The target was an MMB_0454 family protein from Metamycoplasma equirhinis.

Target sequence: MNYIFVNTKMNFTFQVDIETIKKSINQIFENDDNEIKINNLQINPNMQHSNIEINLTYQIKSLNNFAFETKKILFLIEQKINSLINTKPTNINLVFKGVY

Starting nanobody, numbered sequentially along the chain: QVQLVESGGGLVQPGGSLRLSCAASGFTFSDYDMNWYRQVPGQGLEWVTQIYSMNARAYADSVKGRFTVSRDNPKSTVSLQMNSLKPEDTGVYYCMAEDASNPDDRHWGQGTQVTVSS

Predicted starting complex, target first:
Amino acid sequence: MNYIFVNTKMNFTFQVDIETIKKSINQIFENDDNEIKINNLQINPNMQHSNIEINLTYQIKSLNNFAFETKKILFLIEQKINSLINTKPTNINLVFKGVY
Amino acid sequence: QVQLVESGGGLVQPGGSLRLSCAASGFTFSDYDMNWYRQVPGQGLEWVTQIYSMNARAYADSVKGRFTVSRDNPKSTVSLQMNSLKPEDTGVYYCMAEDASNPDDRHWGQGTQVTVSS
């Protein structure tokens, strides 16, 4: 199964497929001004297909303000997932692979 | 005044485990990202991990799958569970608090020594 059931707080639910979530996350970081490069992105739904765990490996253009840039990734992903599936992800786990 | 105090360091054999703790005071703990850095003898300061929220964290590749960072906002503490320790993990471990909206507002602890030796 490759989708998430979204509870809208209305009288209906809808589905968001995992590929749409992947594309949305990649799009956050697709521009020339971005300090962040995504190397790998895995999204695993829970048993109920109501939430996800996110595992992402990344590189950064420079180590200046590294902690701030890492927070930015965590924050932007968290906000994007909340907008797509109306909940914060169960876990976001990043792995830093070095400078690019 | 802001204070960060690390504890839990010590001597451990390769493959062993340690749990570090960092107690914070003098600021609104929940507004800060918490980091662990380490200073390896003969090398520079190396970033180890960051925790943004209880469910959002980042790790250096060298520690992924072995280290787990956590925070307890009511107690103003951040912890680092270190499993499967290797000699290359030896160093002084520093807790660092950073407010992303004010990058000049970084606070460092005094460090705790971790020694992994056979």

All structures and binding effects described here were computed, and none was measured in an experiment.

## Variant 1: N55Y/R106Y

Were the binder to take on N55Y/R106Y, the predicted result would be a large loss of binding relative to the starting design, which served as the first template. In CDR2, Asn55 had rested against target Thr90 and formed a backbone hydrogen bond with target Ile92, while Arg106 in CDR3 only grazed target Asn65. The variant could not be placed reliably on the target, and neither tyrosine could be singled out as the cause.

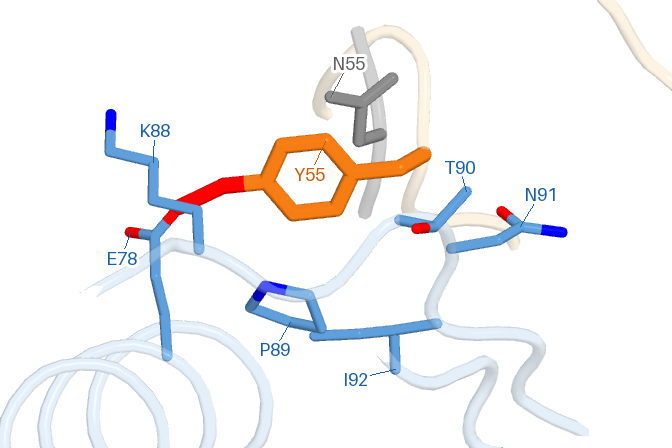
The N55Y site near target Thr90, Asn91 and Ile92, with the old side chain in gray, the new one in orange and target residues in blue. Each close-up shows one of several predicted models, with close polar atoms joined by dashes; the text goes by what most predictions agree on, which may be fewer bonds.

## Variant 2: A56V

Carrying A56V, the modelled complex appeared much less stable than the template. Ala56 in CDR2 had lain against Ile92 on a target strand, but with valine no dependable binding mode emerged. Branching at the β-carbon may have crowded this spot close to the backbone.

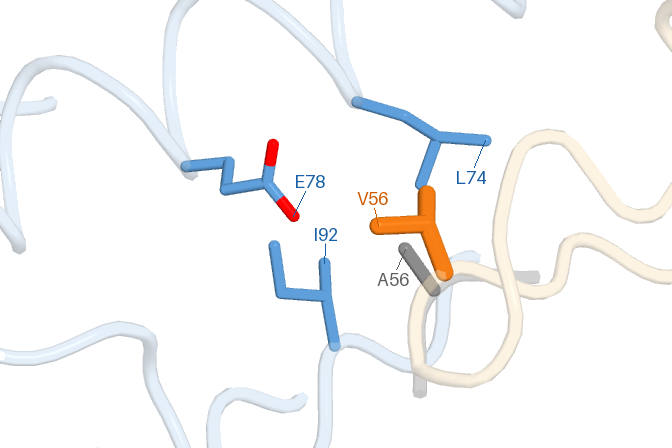
A56V laid onto the template's pose, beside target Leu74, Glu78 and Ile92.

## Variant 3: Y52D/A100P

Predicted binding under Y52D/A100P was severely impaired. Tyr52 in CDR2 had covered target Lys71, Leu74 and Phe75, and Ala100 in CDR3 had also touched that lysine. The variant found no convincing orientation. Aspartate offers little to a largely nonpolar patch and proline restricts a loop, so either could have contributed.

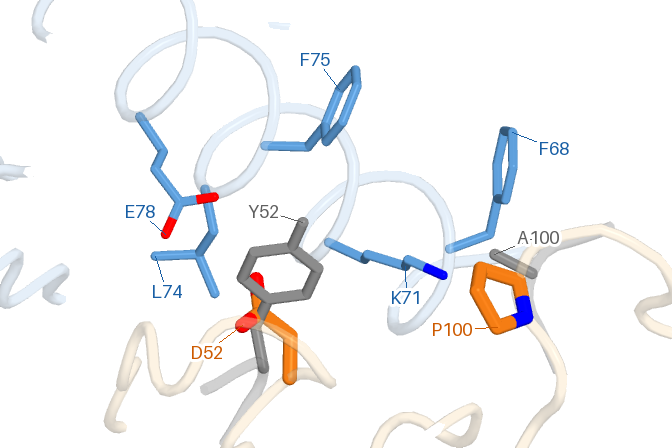
Y52D/A100P laid onto the template's pose, near target Lys71, Leu74 and Phe75.

## Variant 4: N35M/R57N

On this prediction, N35M/R57N would make binding far weaker. Asn35 in CDR1 had scarcely reached target Ala67. Arg57 in CDR2 had hydrogen-bonded to target Asn91 and paired its backbone with target Ile92 and Leu94. Asparagine favors extended strands less than arginine does, but the variant's placement was too uncertain to show what either substitution did.

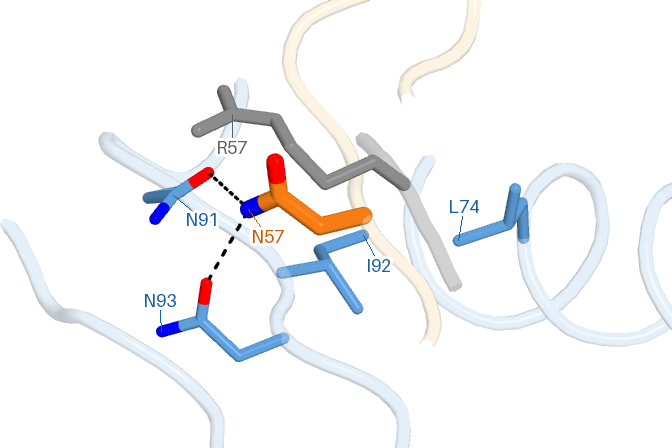
The R57N site beside target Asn91, Ile92 and Asn93.

## Variant 5: Q50S

Computed binding after Q50S was better than that of the template. Gln50 in CDR2 had pressed against target Thr70 and Lys71 and hydrogen-bonded to the backbone of target Ala67 and Lys71, whereas serine made no lasting contact. Binder Asn55 gained a hydrogen bond to the backbone of target Thr90, while binder Asp33 and Tyr52 lost their packing against target Lys71 and Phe75, respectively. The contacts did not readily explain the gain, although a smaller side chain may have let the binder settle more comfortably. This variant became the template.

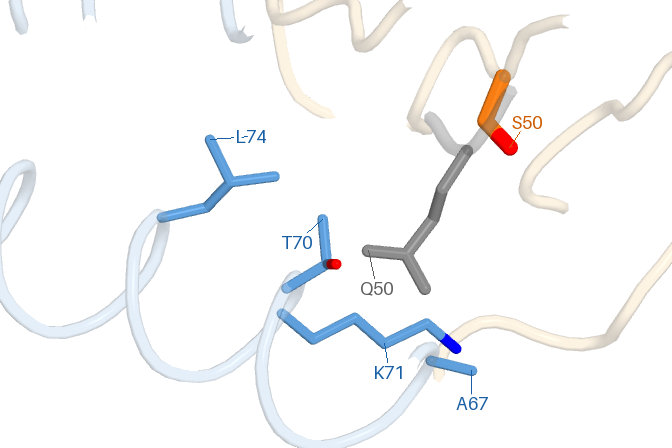
The Q50S site facing target Ala67, Thr70, Lys71 and Leu74.

## Variant 6: N55Q/Y59I

Adding N55Q/Y59I gave a predicted improvement in binding. Binder Gln55 kept the backbone bond to target Ile92 but lost the hydrogen bond to target Thr90. Ile59 in CDR2 retained the backbone pairing with target Leu94 and Phe96 and added a nonpolar contact with target Val95. Binder Arg57 lost its hydrogen bond to target Asn91, and framework Asp61 its salt bridge to target Lys97. Isoleucine suits β-strands, which offered a plausible explanation, though the two substitutions were not separated here. Both joined Q50S in the template.

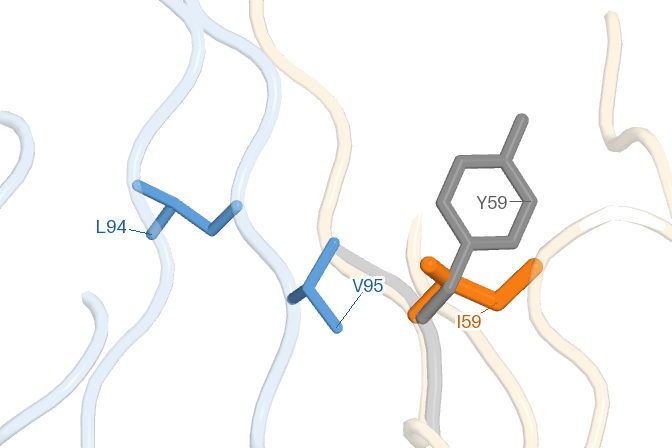
The Y59I site alongside target Leu94 and Val95.

## Variant 7: D33E

With D33E, the complex was predicted to be far less stable than the template. Glutamate at this CDR1 position kept the aspartate's salt bridge to target Lys71 and also leaned against that lysine. The binder shifted, however: its Met54 left target Leu74 and Glu78, and its Ala56 left target Ile92. The longer side chain seemed to maintain the charge pair at the expense of CDR2 packing.

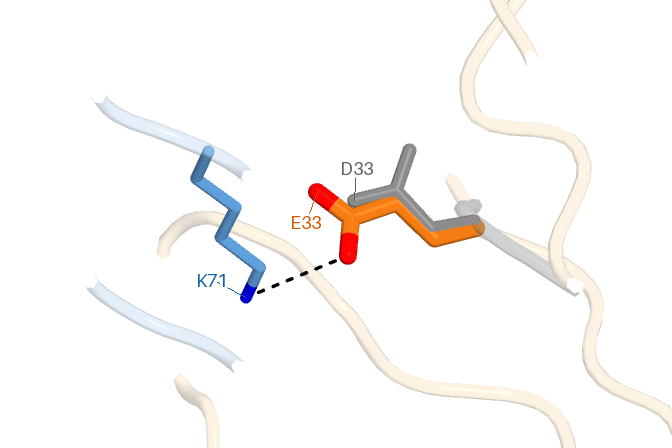
The D33E site opposite target Lys71.

## Variant 8: Y52E/R57W

Modelled binding under Y52E/R57W was greatly impaired. Binder Tyr52 had contacted target Lys71 and Leu74, while binder Arg57 had paired with the target strand and, in this template, hydrogen-bonded to target Asn93. No trustworthy complex was obtained. As in variant 3, an acid at position 52 brought no evident benefit despite the nearby lysine, though the bulky tryptophan could also have been responsible.

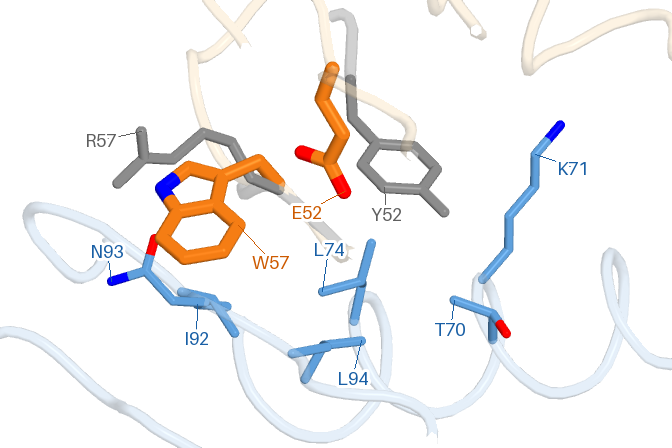
Y52E/R57W laid onto the template's pose, near target Lys71, Leu74, Ile92 and Asn93.

## Variant 9: A58I

A58I was expected to make binding much weaker. Ala58 in CDR2 had touched only target Leu94, whereas isoleucine also reached target Tyr58, Phe66, Thr70 and Phe96. Meanwhile, Glu98 in CDR3 lost its salt bridge to target Lys71. The additional nonpolar contacts did not translate into a better fit, perhaps because the larger side chain wedged the partners out of alignment.

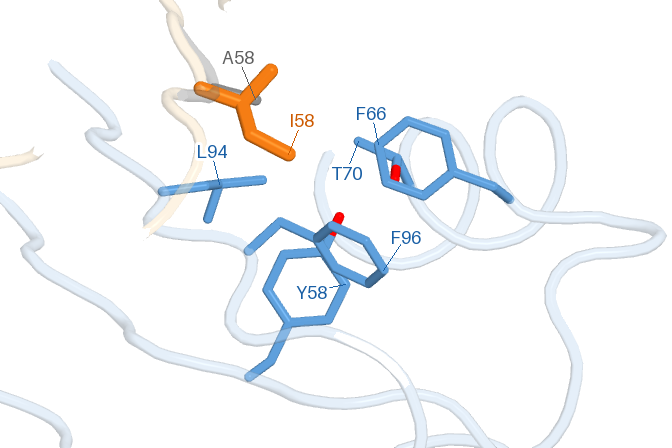
The A58I site among target Tyr58, Phe66, Thr70, Leu94 and Phe96.

## Variant 10: M54S/I59Y

Predicted binding after M54S/I59Y was far worse than that of the template. Met54 in CDR2 had lain across Leu74 and Glu78 on the target helix, and binder Ile59 had contacted target Val95. The variant's position on the target was unresolved. Since earlier templates had accommodated Tyr59, shortening the methionine was the likelier cause.

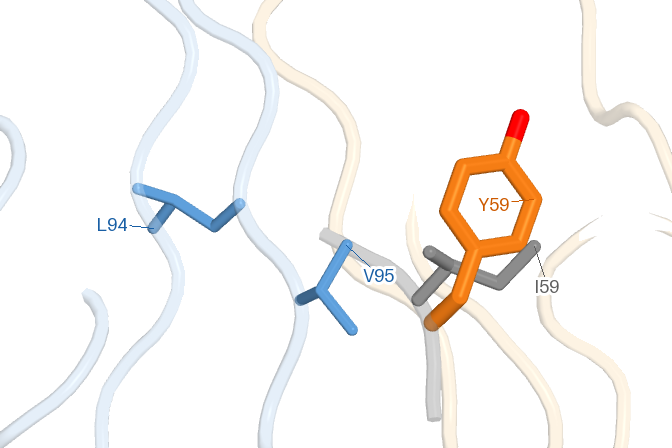
The I59Y site next to target Leu94 and Val95.

## Variant 11: D33S/Y52W

Introducing D33S/Y52W produced a large computed loss of binding. Binder Ser33 could not replace the salt bridge to target Lys71, and binder Trp52 touched target Thr70 and Leu74 but no longer the lysine. Binder Gln55 and Arg57 picked up contacts with target Thr90 and Asn91, respectively, while binder Met54 left the helix and Ala56 left target Ile92. The missing charge, the larger ring or both may have unseated CDR2.

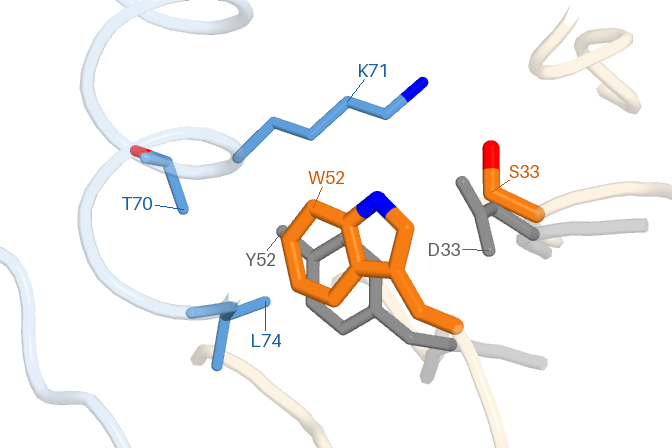
D33S/Y52W near target Thr70, Lys71 and Leu74.

## Variant 12: Q55N/A56Y

Carrying Q55N/A56Y, the modelled complex appeared about as stable as the template. Binder Asn55 lost the backbone bond to target Ile92 and only brushed target Asn91. Binder Tyr56 kept the alanine's contacts with target Leu74 and Ile92, extended to target Pro89 and Asn91, and both touched and hydrogen-bonded to target Glu78. Binder Met54 lost target Leu74, so gains and losses may have cancelled. The fit of tyrosine suggested that valine's earlier difficulty lay in shape rather than size. The template was retained.

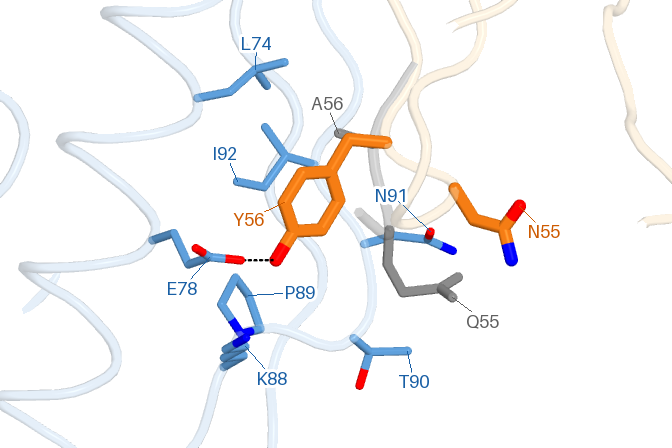
Q55N/A56Y beside target Leu74, Glu78, Pro89, Asn91 and Ile92.

## Variant 13: A58P

Binding under A58P was predicted to be strongly impaired. Binder Ala58 had faced target Leu94 from between two residues that paired with the target backbone. The proline variant had no well-defined binding mode, probably because its ring and missing amide hydrogen disrupted that stretch of strand.

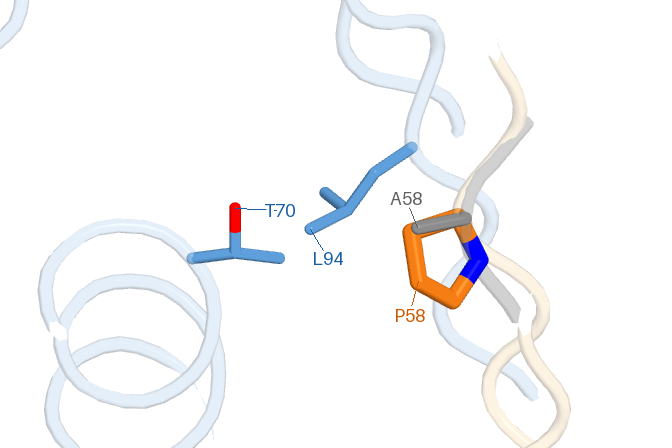
A58P laid onto the template's pose, near target Thr70 and Leu94.

## Variant 14: Y52L

On this prediction, Y52L would weaken binding considerably. Like tyrosine, binder Leu52 touched target Lys71 and Leu74. Binder Asp33, Gln55 and Arg57 gained contacts with target Lys71, Thr90 and Asn91, respectively, but binder Met54 again left the helix and Ala56 left target Ile92. Nonpolar character alone thus seemed insufficient, and the tyrosine's particular shape may have held its neighbors in place.

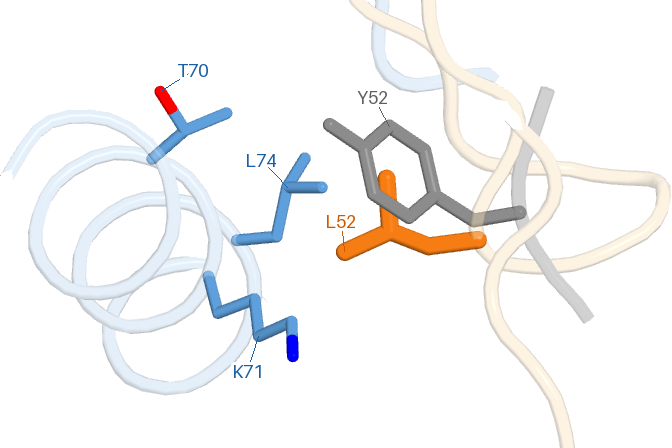
The Y52L site facing target Thr70, Lys71 and Leu74.

## Variant 15: A58N/I59W

Computed binding after A58N/I59W was much worse than that of the template. Binder Ala58 and Ile59 had met target Leu94 and Val95 along the paired strands, and their replacement left no credible arrangement. A polar amide in nonpolar surroundings or a bulky indole beside the strand could each have interfered.

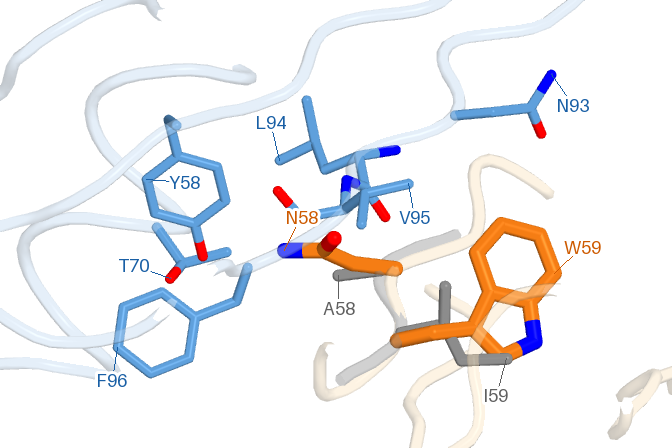
A58N/I59W laid onto the template's pose, near target Leu94, Val95 and Phe96.

## Variant 16: M54S

Were the binder to take on M54S alone, a large loss of binding would be expected. Serine lacks the nonpolar reach with which binder Met54 had spanned target Leu74 and Glu78, and the variant could not be positioned with confidence. This substitution was therefore sufficient to account for the outcome of variant 10.

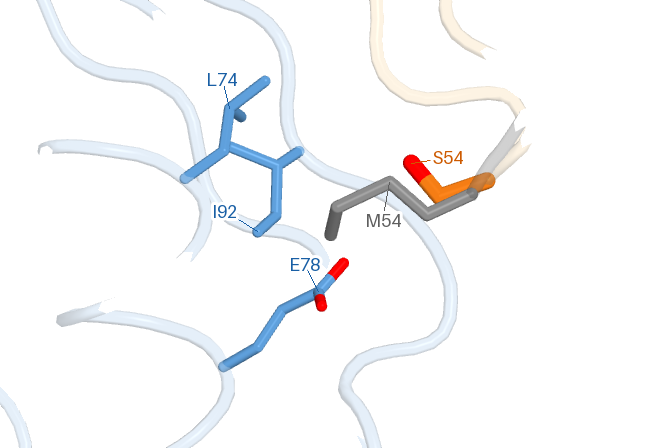
The M54S site near target Leu74, Glu78 and Ile92.

## Variant 17: I59L

With I59L, the predicted complex appeared less stable than the template. Binder Leu59 preserved the backbone bonds to target Leu94 and Phe96 but lost the contact with target Val95. Because leucine and isoleucine are isomers, the difference pointed to branch position and supported a role for Ile59 in the gain of variant 6.

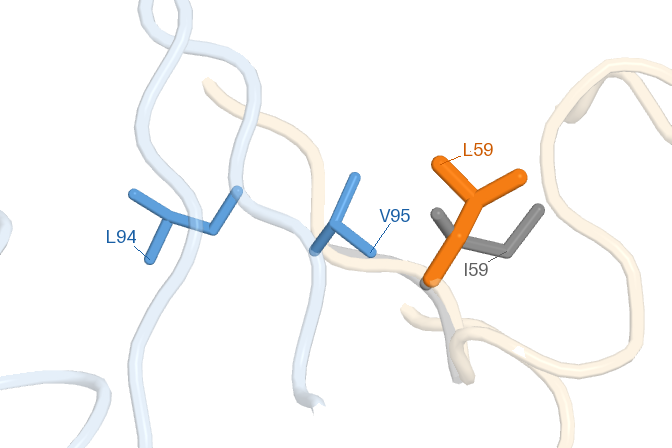
The I59L site alongside target Leu94 and Val95.

## The resulting design

The best design was variant 6, which carried Q50S/N55Q/Y59I. It was predicted to bind better than the starting nanobody, and its interface was modelled with confidence.

Final sequence: QVQLVESGGGLVQPGGSLRLSCAASGFTFSDYDMNWYRQVPGQGLEWVTSIYSMQARAIADSVKGRFTVSRDNPKSTVSLQMNSLKPEDTGVYYCMAEDASNPDDRHWGQGTQVTVSS

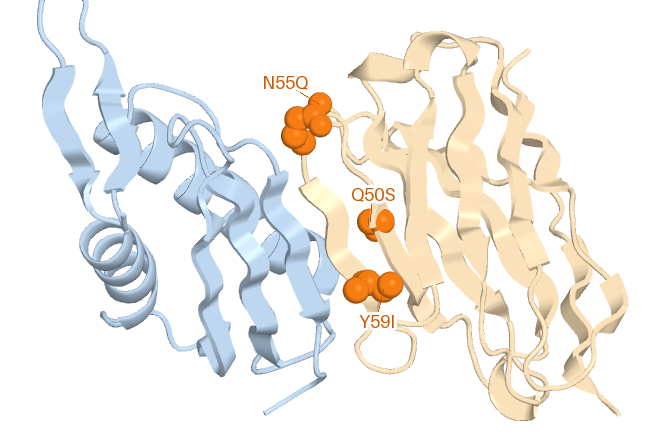
The whole final complex, with the target in pale blue, the binder in pale orange and the side chains that differ from the start as orange spheres.

The predictions favored a binder that paired with the target strand while holding the neighboring helix. Binder Gln55, Arg57, Ile59 and Asp61 supplied backbone hydrogen bonds along target Ile92, Leu94 and Phe96. Within that stretch, the models preferred a small alanine at position 58 and a β-branched isoleucine at 59, against target Val95. Position 56 accepted alanine, or tyrosine when accompanied by Asn55. Framework Trp47 added aromatic contact with target Phe66 and Phe96.

At the helix, the favored binder offered the short acid Asp33 and Glu98 to target Lys71, the ring of Tyr52 to target Lys71 and Leu74, and the long nonpolar Met54 to target Leu74 and Glu78, with a small serine at position 50. The predictions argued against lengthening Asp33, replacing Tyr52, shortening Met54, or placing valine at 56 and bulk or proline at 58. New contacts were a poor guide to predicted binding when they came at the cost of those already holding the helix and strand.